The target is an S-protein homolog from Sesamum, possibly a single domain of the full protein, and the binder is a 119-residue nanobody.

Target sequence: MRKYEVHVVNNLPERSPSLFVHCASKDQELINSTLSVHADYNWHFTMKFGATTIFFCRFWWGSKDKSFEVFNSKISYLCDWDGEIKDGICAWSVQEDGFYFANQIQPRGLRKMYGWT

Starting nanobody: QVQLVESGGGLVQAGGSLRLSCAASGSISNILDQGWYRQAPGKQRELVAAIFRSGSTYYADSVKGRFTISRDNAKNTVYLQMNSLKPGDTAVYYCNLLAIYLNKLPDYWGQGTQVTVSS

This is the structural model for those sequences.
Amino acid sequence: MRKYEVHVVNNLPERSPSLFVHCASKDQELINSTLSVHADYNWHFTMKFGATTIFFCRFWWGSKDKSFEVFNSKISYLCDWDGEIKDGICAWSVQEDGFYFANQIQPRGLRKMYGWT
Amino acid sequence: QVQLVESGGGLVQAGGSLRLSCAASGSISNILDQGWYRQAPGKQRELVAAIFRSGSTYYADSVKGRFTISRDNAKNTVYLQMNSLKPGDTAVYYCNLLAIYLNKLPDYWGQGTQVTVSS
């Protein structure tokens, strides 16, 4: 079994409107969240060997929105990029121009994955 | 697979009320959210109200206390009750439905219904 943490961190500009986030899997609802700048919305779960887990999120910020899979089998490999699988960290940084990913909460590097719609 | 049809728009005097309906047809399963958006001429589309799979709701600050979103699952219809309308509420209103289908996130939009609030 593998343990994962998914983080959504609001790194929008300081004077931004709040970021509203709704996340769910096929069978599970997560609590909706209104995030102030620098807030960290997160959850953890355990994935059994051979299981497929997908979490989806929709983000609203002012007139912008975006929805995508914040966790899937492909993303899970990015959470484990060092080859050490202890507690996989899957961190999303929400920024003015889009969504960045790293395998740690205080990352040394970020990968831009998506833009706003 | 899913079609959305809005109705209930029209011309109304300031202070009046309208009720928008969004009837969904087709095979509808595993909805993440449904909502109402609006777009005035020369402005960007904005979320007005949303209702989630859990039944919880969200409202934009500009409409809180005046607008109510609700859902009738038996009729596959989402409503927006708009009270105390202001000229600033004038816009085309669109309903949207986001679903999970085959591990994808298709969203569906209606064609829109015009709401015009005269002073």
């Amino acid at each position: 079994m593998r343990k994962y943490e998914v983080h959504v961190v609001n790194n929008l500009p300081e004077r931004s409107p709040s970021l509203f986030v709704h996340c769910a899997s096929k069978d599970q609802e997560l609590i909706n969240s209104t995030l102030s700048v620098h807030a960290d919305y997160n959850w953890h779960f355990t994935m059994k060997f051979g299981a497929t887990t997908i979490f989806f999120c929709r983000f609203w910020w002012g007139s912008k929105d975006k929805s995508f899979e914040v966790f899937n089998s492909k993303i899970s490999y990015l959470c484990d990029w060092d080859g050490e699988i202890k507690d996989g960290i899957c961190a999303w940084s929400v920024q003015e121009d889009g969504f960045y990913f790293a395998n740690q909460i205080q990352p040394r590097g970020l990968r831009k994955m998506y833009g706003w719609t | 697979q899913v079609q959305l049809v809005e109705s209930g728009g029209g011309l109304v005097q300031a202070g009046g009320s309208l009720r928008l309906s969004c009837a969904a047809s087709g095979s509808i399963s595993n909805i993440l959210d449904q909502g109402w958006y609006r777009q005035a001429p020369g402005k960007q589309r904005e979320l007005v109200a949303a209702i989630f799979r859990s039944g919880s709701t969200y409202y934009a600050d500009s409409v809180k206390g005046r607008f109510t979103i609700s859902r009738d699952n038996a009729k596959n219809t989402v409503y927006l009750q708009m009270n105390s309308l202001k000229p600033g509420d004038t816009a085309v209103y669109y309903c949207n439905l986001l679903a999970i289908y085959l591990n994808k996130l298709p969203d569906y939009w209606g064609q829109g219904t015009q709401v015009t609030v005269s002073s």

The site is a face of strands carrying the target's Phe20, His22, Phe56, Arg58 and Trp60, bordered by loop residues such as Lys26, Glu29 and Ile54. The nanobody meets it with all three binding loops (CDR1 to CDR3) and part of its framework. Numbering is sequential along each chain, not an antibody scheme.

Nothing here is measured in a lab: every structure and outcome is a computer prediction. Each round changes the best nanobody so far, called the parent sequence.

Can Asp33Gln/Tyr58Trp/Leu98Asn go in without costing predicted binding?

Result: Yes, binding should improve. In CDR1, Gln33 gives up aspartate's salt bridge to target Arg58 but rests against that arginine and target Trp60. In CDR3, Asn98 replaces leucine's packing on the arginine with a hydrogen bond, and the binder's Asp107 picks up a salt bridge to it. CDR2's Trp58 covers target Phe20, as tyrosine did. No single change can take the credit, and all three enter the parent sequence.

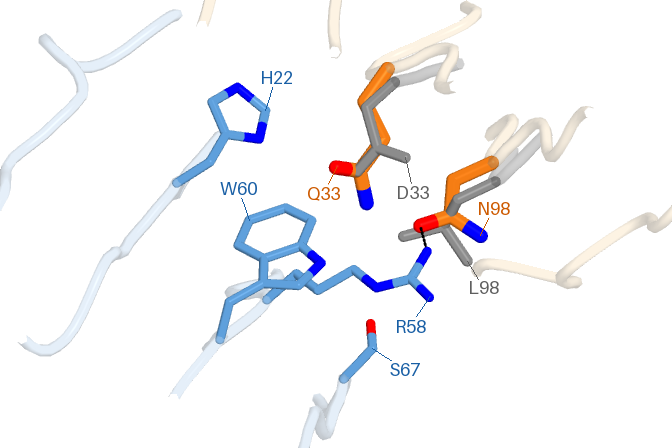
Asp33Gln and Leu98Asn near target His22, Arg58, Trp60 and Ser67, with old side chains gray, new ones orange and target residues blue. These views use one predicted model apiece and draw its polar contacts as dashes; the text goes by what most predictions agree on, which may be fewer bonds.

True or false: Pro106Ala strengthens predicted binding.

Result: True, modelled binding improves. Neither residue at this CDR3 position steadily touches the target, so removing proline's rigid ring may let the loop settle differently. The binder's Gln33 gains a hydrogen bond to target Arg58 while Asn98 loses one, and Leu105 now reaches target Ser67. Ala106 is carried forward.

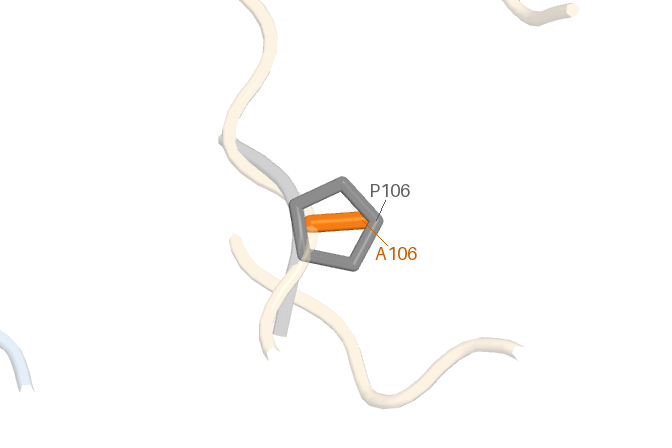
Pro106Ala, with no target residue close enough to draw.

Should Trp58Leu count as a predicted gain in binding?

Result: No, it is computed to be about neutral. Leucine keeps the contact with target Phe20 and adds one with target Trp60, suggesting that this hydrophobic spot does not require an aromatic ring. The parent sequence keeps Trp58.

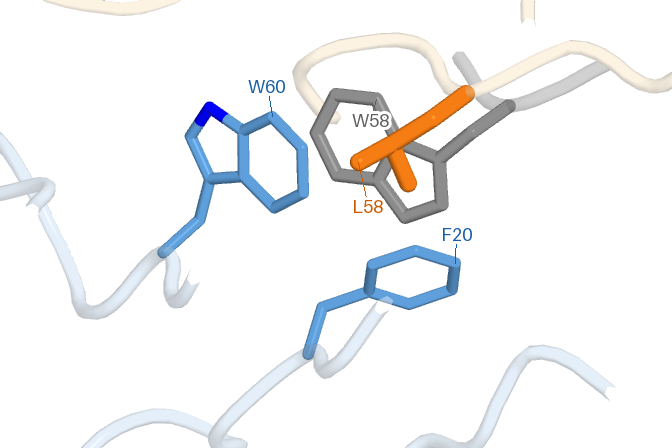
Trp58Leu beside target Phe20 and Trp60.

Would Phe52Tyr be predicted to bind more weakly than the parent sequence, or more strongly?

Result: Much more weakly, most likely. CDR2's Phe52 nestles among target Phe20, His22, Asn32 and Trp60, whereas the tyrosine variant cannot be placed reliably on the target. The added hydroxyl may lack room or a hydrogen-bond partner. Phe52 stays.

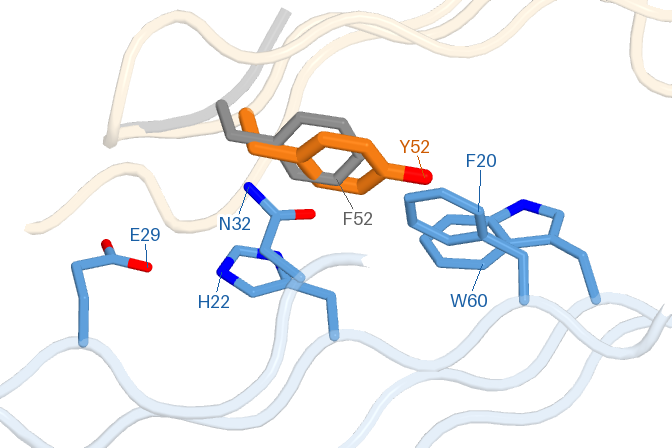
Phe52Tyr among target Phe20, His22, Glu29, Asn32 and Trp60.

Can I make Gln33Asp/Asn96Leu/Ile100Val/Lys104Ile and expect binding to hold?

Result: No, predicted binding drops sharply, leaving no trustworthy complex. In the parent sequence, Gln33 and CDR3's Asn96 both hydrogen-bond to target Arg58, Ile100 lies against target Lys26 and Phe56, and Lys104 only grazes the surface. Leucine cannot supply Asn96's bond, which is one possible cause among several. The set is dropped.

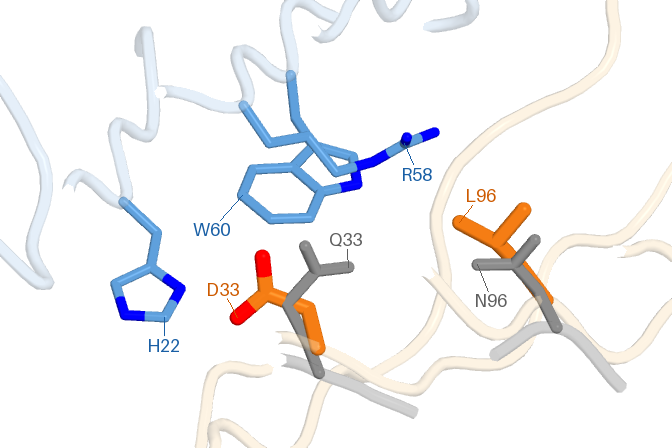
Gln33Asp and Asn96Leu near target His22, Arg58 and Trp60.

True or false: Leu32His tightens the modelled interaction.

Result: False; predicted binding is far weaker. CDR1's Leu32 leans on target Phe56, and with histidine no dependable binding arrangement emerges. A rigid, polar ring may fit this spot less well than leucine, which is retained.

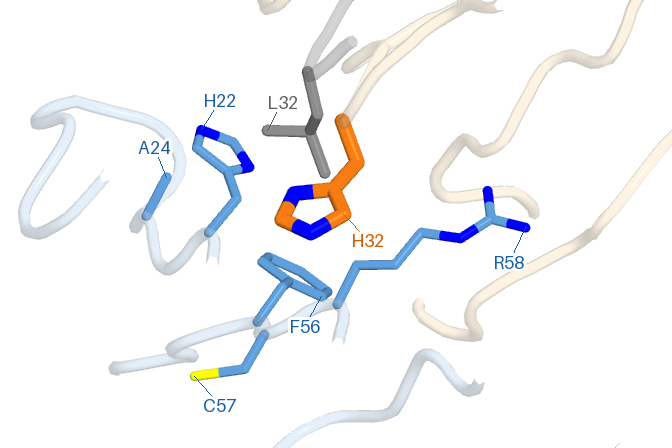
Leu32His near target His22, Ala24, Phe56 and Arg58.

Is Gln33Asp/Asn98Leu/Asn103Asp/Asp107Glu a gain-of-binding variant in the predictions?

Result: Yes, it is expected to gain binding. The restored Asp33 forms a salt bridge with target Arg58, and Leu98 packs against that arginine where Asn98 had barely reached it. Glu107 keeps a second salt bridge there, despite lying near the like-charged target Asp65. CDR3's Asp103 settles on target Ile54, which asparagine only brushed.

Two carboxylates and a nonpolar neighbor plausibly suit arginine's charged tip and hydrocarbon stem, though the individual contributions are unknown. All four changes join the parent sequence.

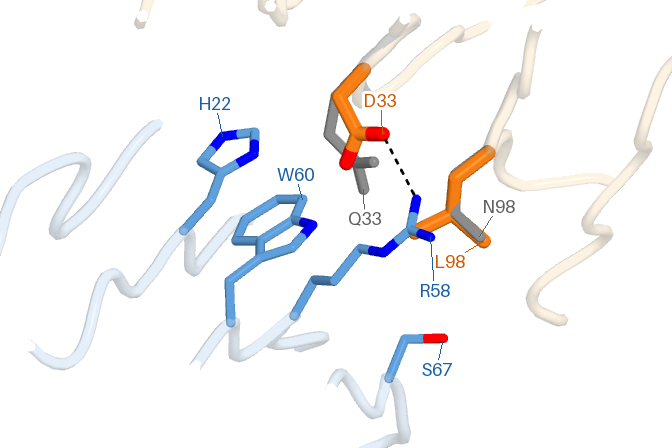
Gln33Asp and Asn98Leu near target His22, Arg58, Trp60 and Ser67.

Is Asp33Gly/Leu98Gln/Asp103Gly/Glu107Asp expected to bind more weakly or more strongly?

Result: More weakly, by prediction. Gly33 loses the salt bridge to target Arg58 and the contact with target Trp60. Gln98 trades packing on the arginine for a hydrogen bond to target Ser67, and Gly103 hardly reaches target Ile54. Asp107 keeps its salt bridge, but the arginine is left less well surrounded, a plausible cost. Nothing is kept.

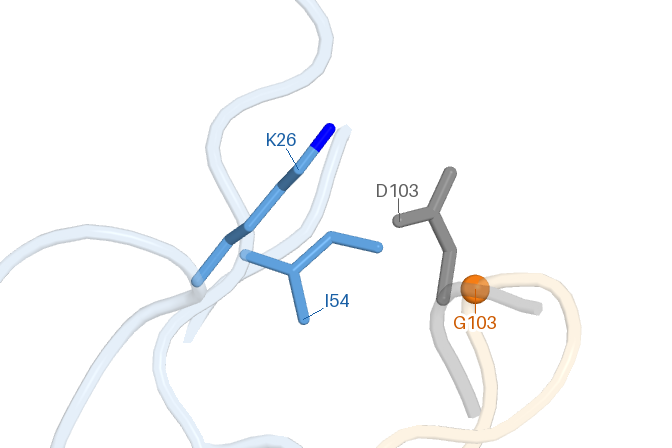
Asp103Gly beside target Lys26 and Ile54.

Can Leu32Ser/Phe52Leu/Arg53Tyr/Asn96Ile be made without losing modelled binding?

Result: No, binding is predicted to fall steeply, with no credible docked structure. CDR2's Arg53 normally hydrogen-bonds to the backbone of target Ser25, Lys26 and Gln28 and forms a salt bridge with target Glu29, a network tyrosine cannot reproduce. The binder also gives up Phe52's ring, Asn96's polar amide and the lightly touching Leu32, so blame cannot be assigned. The parent sequence stands.

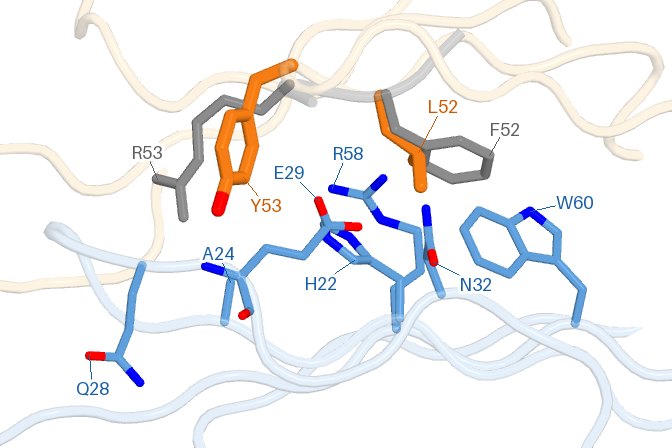
Phe52Leu and Arg53Tyr near target His22, Gln28, Glu29, Asn32 and Trp60.

True or false: Asn96Val/Leu98Ala/Asp103Asn improves computed binding.

Result: False; predicted binding weakens. Ala98 still touches target Arg58, and Asn103 still touches target Ile54. However, Val96 cannot hydrogen-bond to the arginine, and framework Tyr37 loses its bond to it too. That thinner polar network may explain the decline, and the changes are discarded.

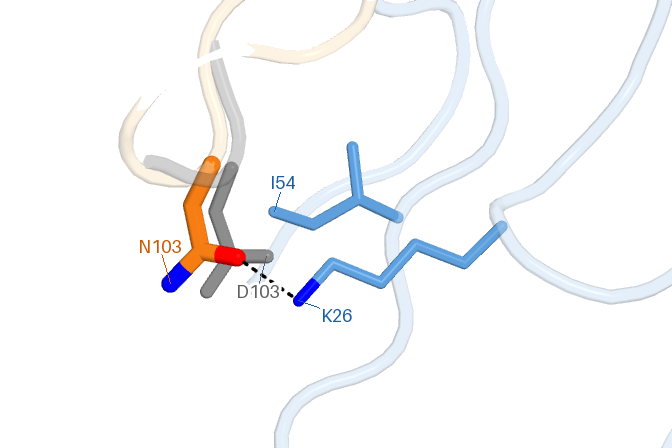
Asp103Asn beside target Lys26 and Ile54.

Should Leu98His be considered a predicted gain?

Result: No, it is computed to lose a great deal of binding. Histidine still packs against target Arg58 and adds a hydrogen bond to target Ser67, while the binder's Asp103 slips off target Ile54. These small shifts do not explain so large a drop. Leu98 remains.

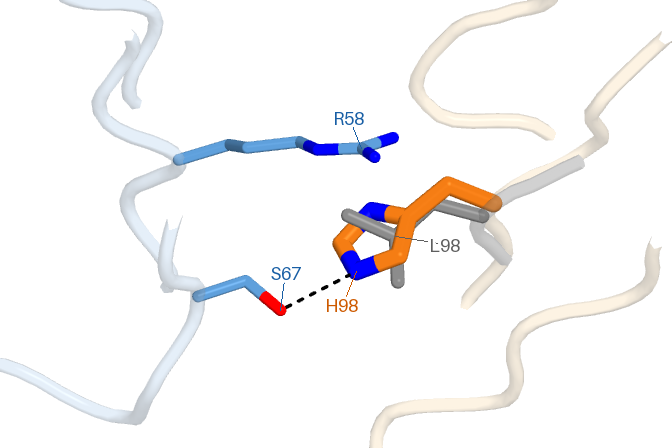
Leu98His next to target Arg58 and Ser67.

Would Lys104Gly weaken or strengthen the predicted complex?

Result: Weaken it greatly, most likely. Both residues merely skim target Phe56 and Glu69, but with glycine the binder's Ile100 leaves target Lys26 and Asp103 leaves target Ile54. Glycine's flexibility may unsettle CDR3, so a residue with little contact can still matter. Lys104 is kept.

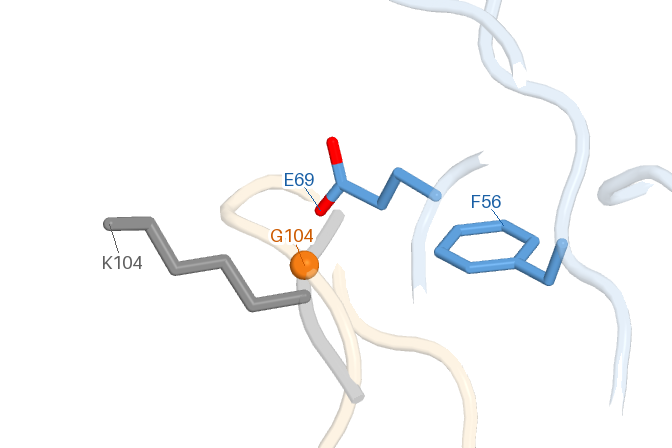
Lys104Gly near target Phe56 and Glu69.

Can I introduce Phe52Tyr/Leu98Asp/Leu105Trp and expect to keep binding?

Result: No, expected binding falls a long way, and the complex cannot be modelled with confidence. Leu98 had packed against target Arg58, and CDR3's Leu105 against target Phe56, Ser67 and Phe68. Since Phe52Tyr alone was very damaging earlier, this says little about the other two changes. None is adopted.

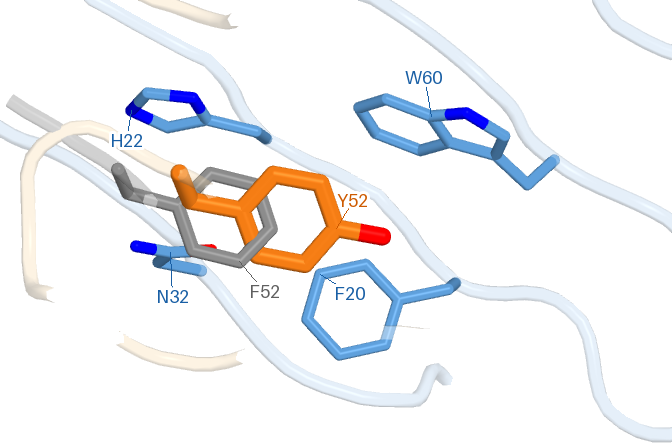
Phe52Tyr among target Phe20, His22, Asn32 and Trp60.

True or false: Phe52Glu/Lys104Ser/Leu105Phe strengthens predicted binding.

Result: False; modelled binding is much weaker, with no reliable placement. Glutamate brings a charge to a position that faced mostly aromatic target residues, which probably hurts. Replacing the lightly touching Lys104 and enlarging the well-packed Leu105 could also disturb CDR3. The set is rejected.

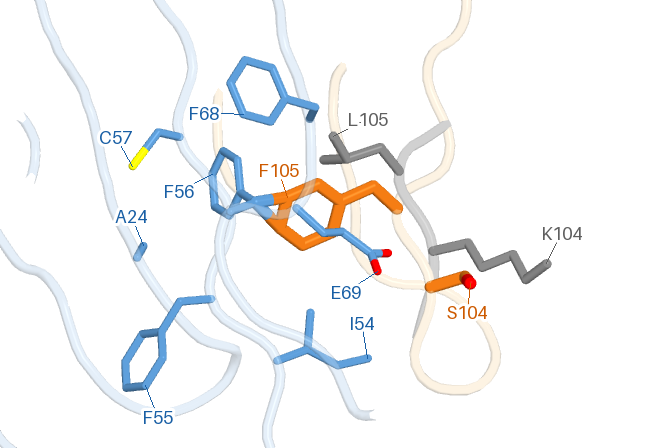
Leu105Phe and Lys104Ser near target Ile54, Phe56, Phe68 and Glu69.

Does Leu32Ile qualify as a predicted gain-of-binding variant?

Result: No, it is expected to lose binding heavily. Isoleucine packs on target Phe56, which leucine now only grazes, and the binder's Ser54 gains hydrogen bonds to target Glu29. Yet the binder's Arg53 loses its salt bridge to that glutamate, and Asn30 loses its bond to the backbone of target Lys26. Branching close to the backbone may shift CDR1 and its neighbors. Leu32 stays.

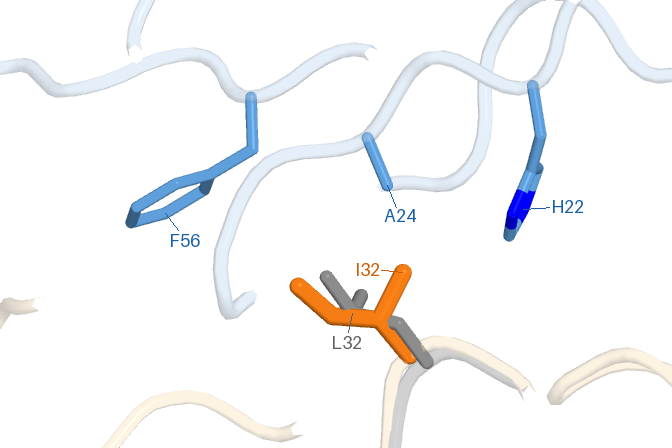
Leu32Ile near target His22, Ala24 and Phe56.

Would Asp33Gly/Phe52Leu/Ser56Gly/Leu98Tyr be modelled as weaker or stronger than the parent sequence?

Result: Weaker, according to the prediction. Gly33 abandons target Arg58 and Trp60, Leu52 no longer reaches target Phe20 or Trp60, and CDR2's Gly56 loses serine's hydrogen bond to target Asn32. Tyr98 spreads across target His22, Arg58 and Trp60 and hydrogen-bonds to the histidine, but apparently does not make up the losses. These changes are left out.

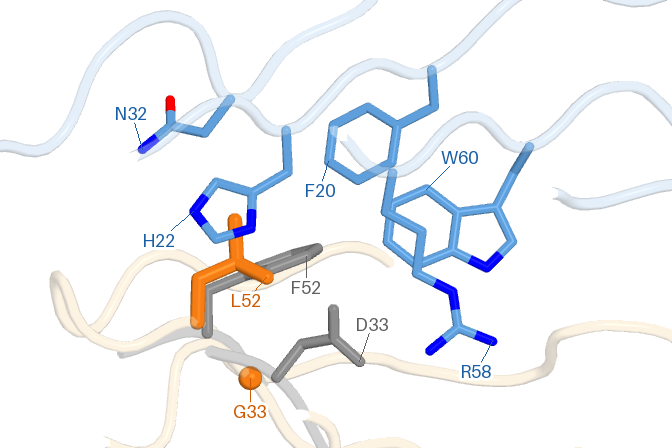
Phe52Leu and Asp33Gly near target Phe20, His22, Asn32, Arg58 and Trp60.

The best design is the one from round seven. It differs from the start by Tyr58Trp/Asn103Asp/Pro106Ala/Asp107Glu, and its predicted binding is far better, with a confidently modelled interface.

Final nanobody: QVQLVESGGGLVQAGGSLRLSCAASGSISNILDQGWYRQAPGKQRELVAAIFRSGSTWYADSVKGRFTISRDNAKNTVYLQMNSLKPGDTAVYYCNLLAIYLDKLAEYWGQGTQVTVSS

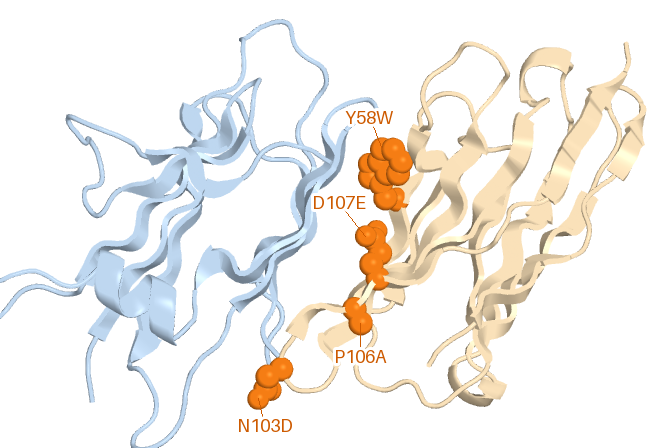
The final complex, with the target pale blue, the binder pale orange and side chains that differ from the start as orange spheres.

The predictions favor a binder that surrounds target Arg58, with acidic side chains at binder positions 33 and 107, hydrogen bonds from Tyr37 and Asn96, and nonpolar packing from Leu98. They favor phenylalanine at 52 against the target's aromatic patch, with tryptophan or leucine at 58 beside it. In the best model, the binder's Arg53 grips the target loop from Ser25 to Glu29, while Ile100 and Leu105 cover target Phe56, although none of these three was changed alone.

Away from the main contacts, the predictions prefer alanine to proline at binder position 106, and support keeping Leu32 and Lys104. The clearest things to avoid are tyrosine at 52, histidine or isoleucine at 32, histidine at 98 and glycine at 104. Glycine at 33 and nonpolar residues at 96 also look unfavorable, but were only tried alongside other changes.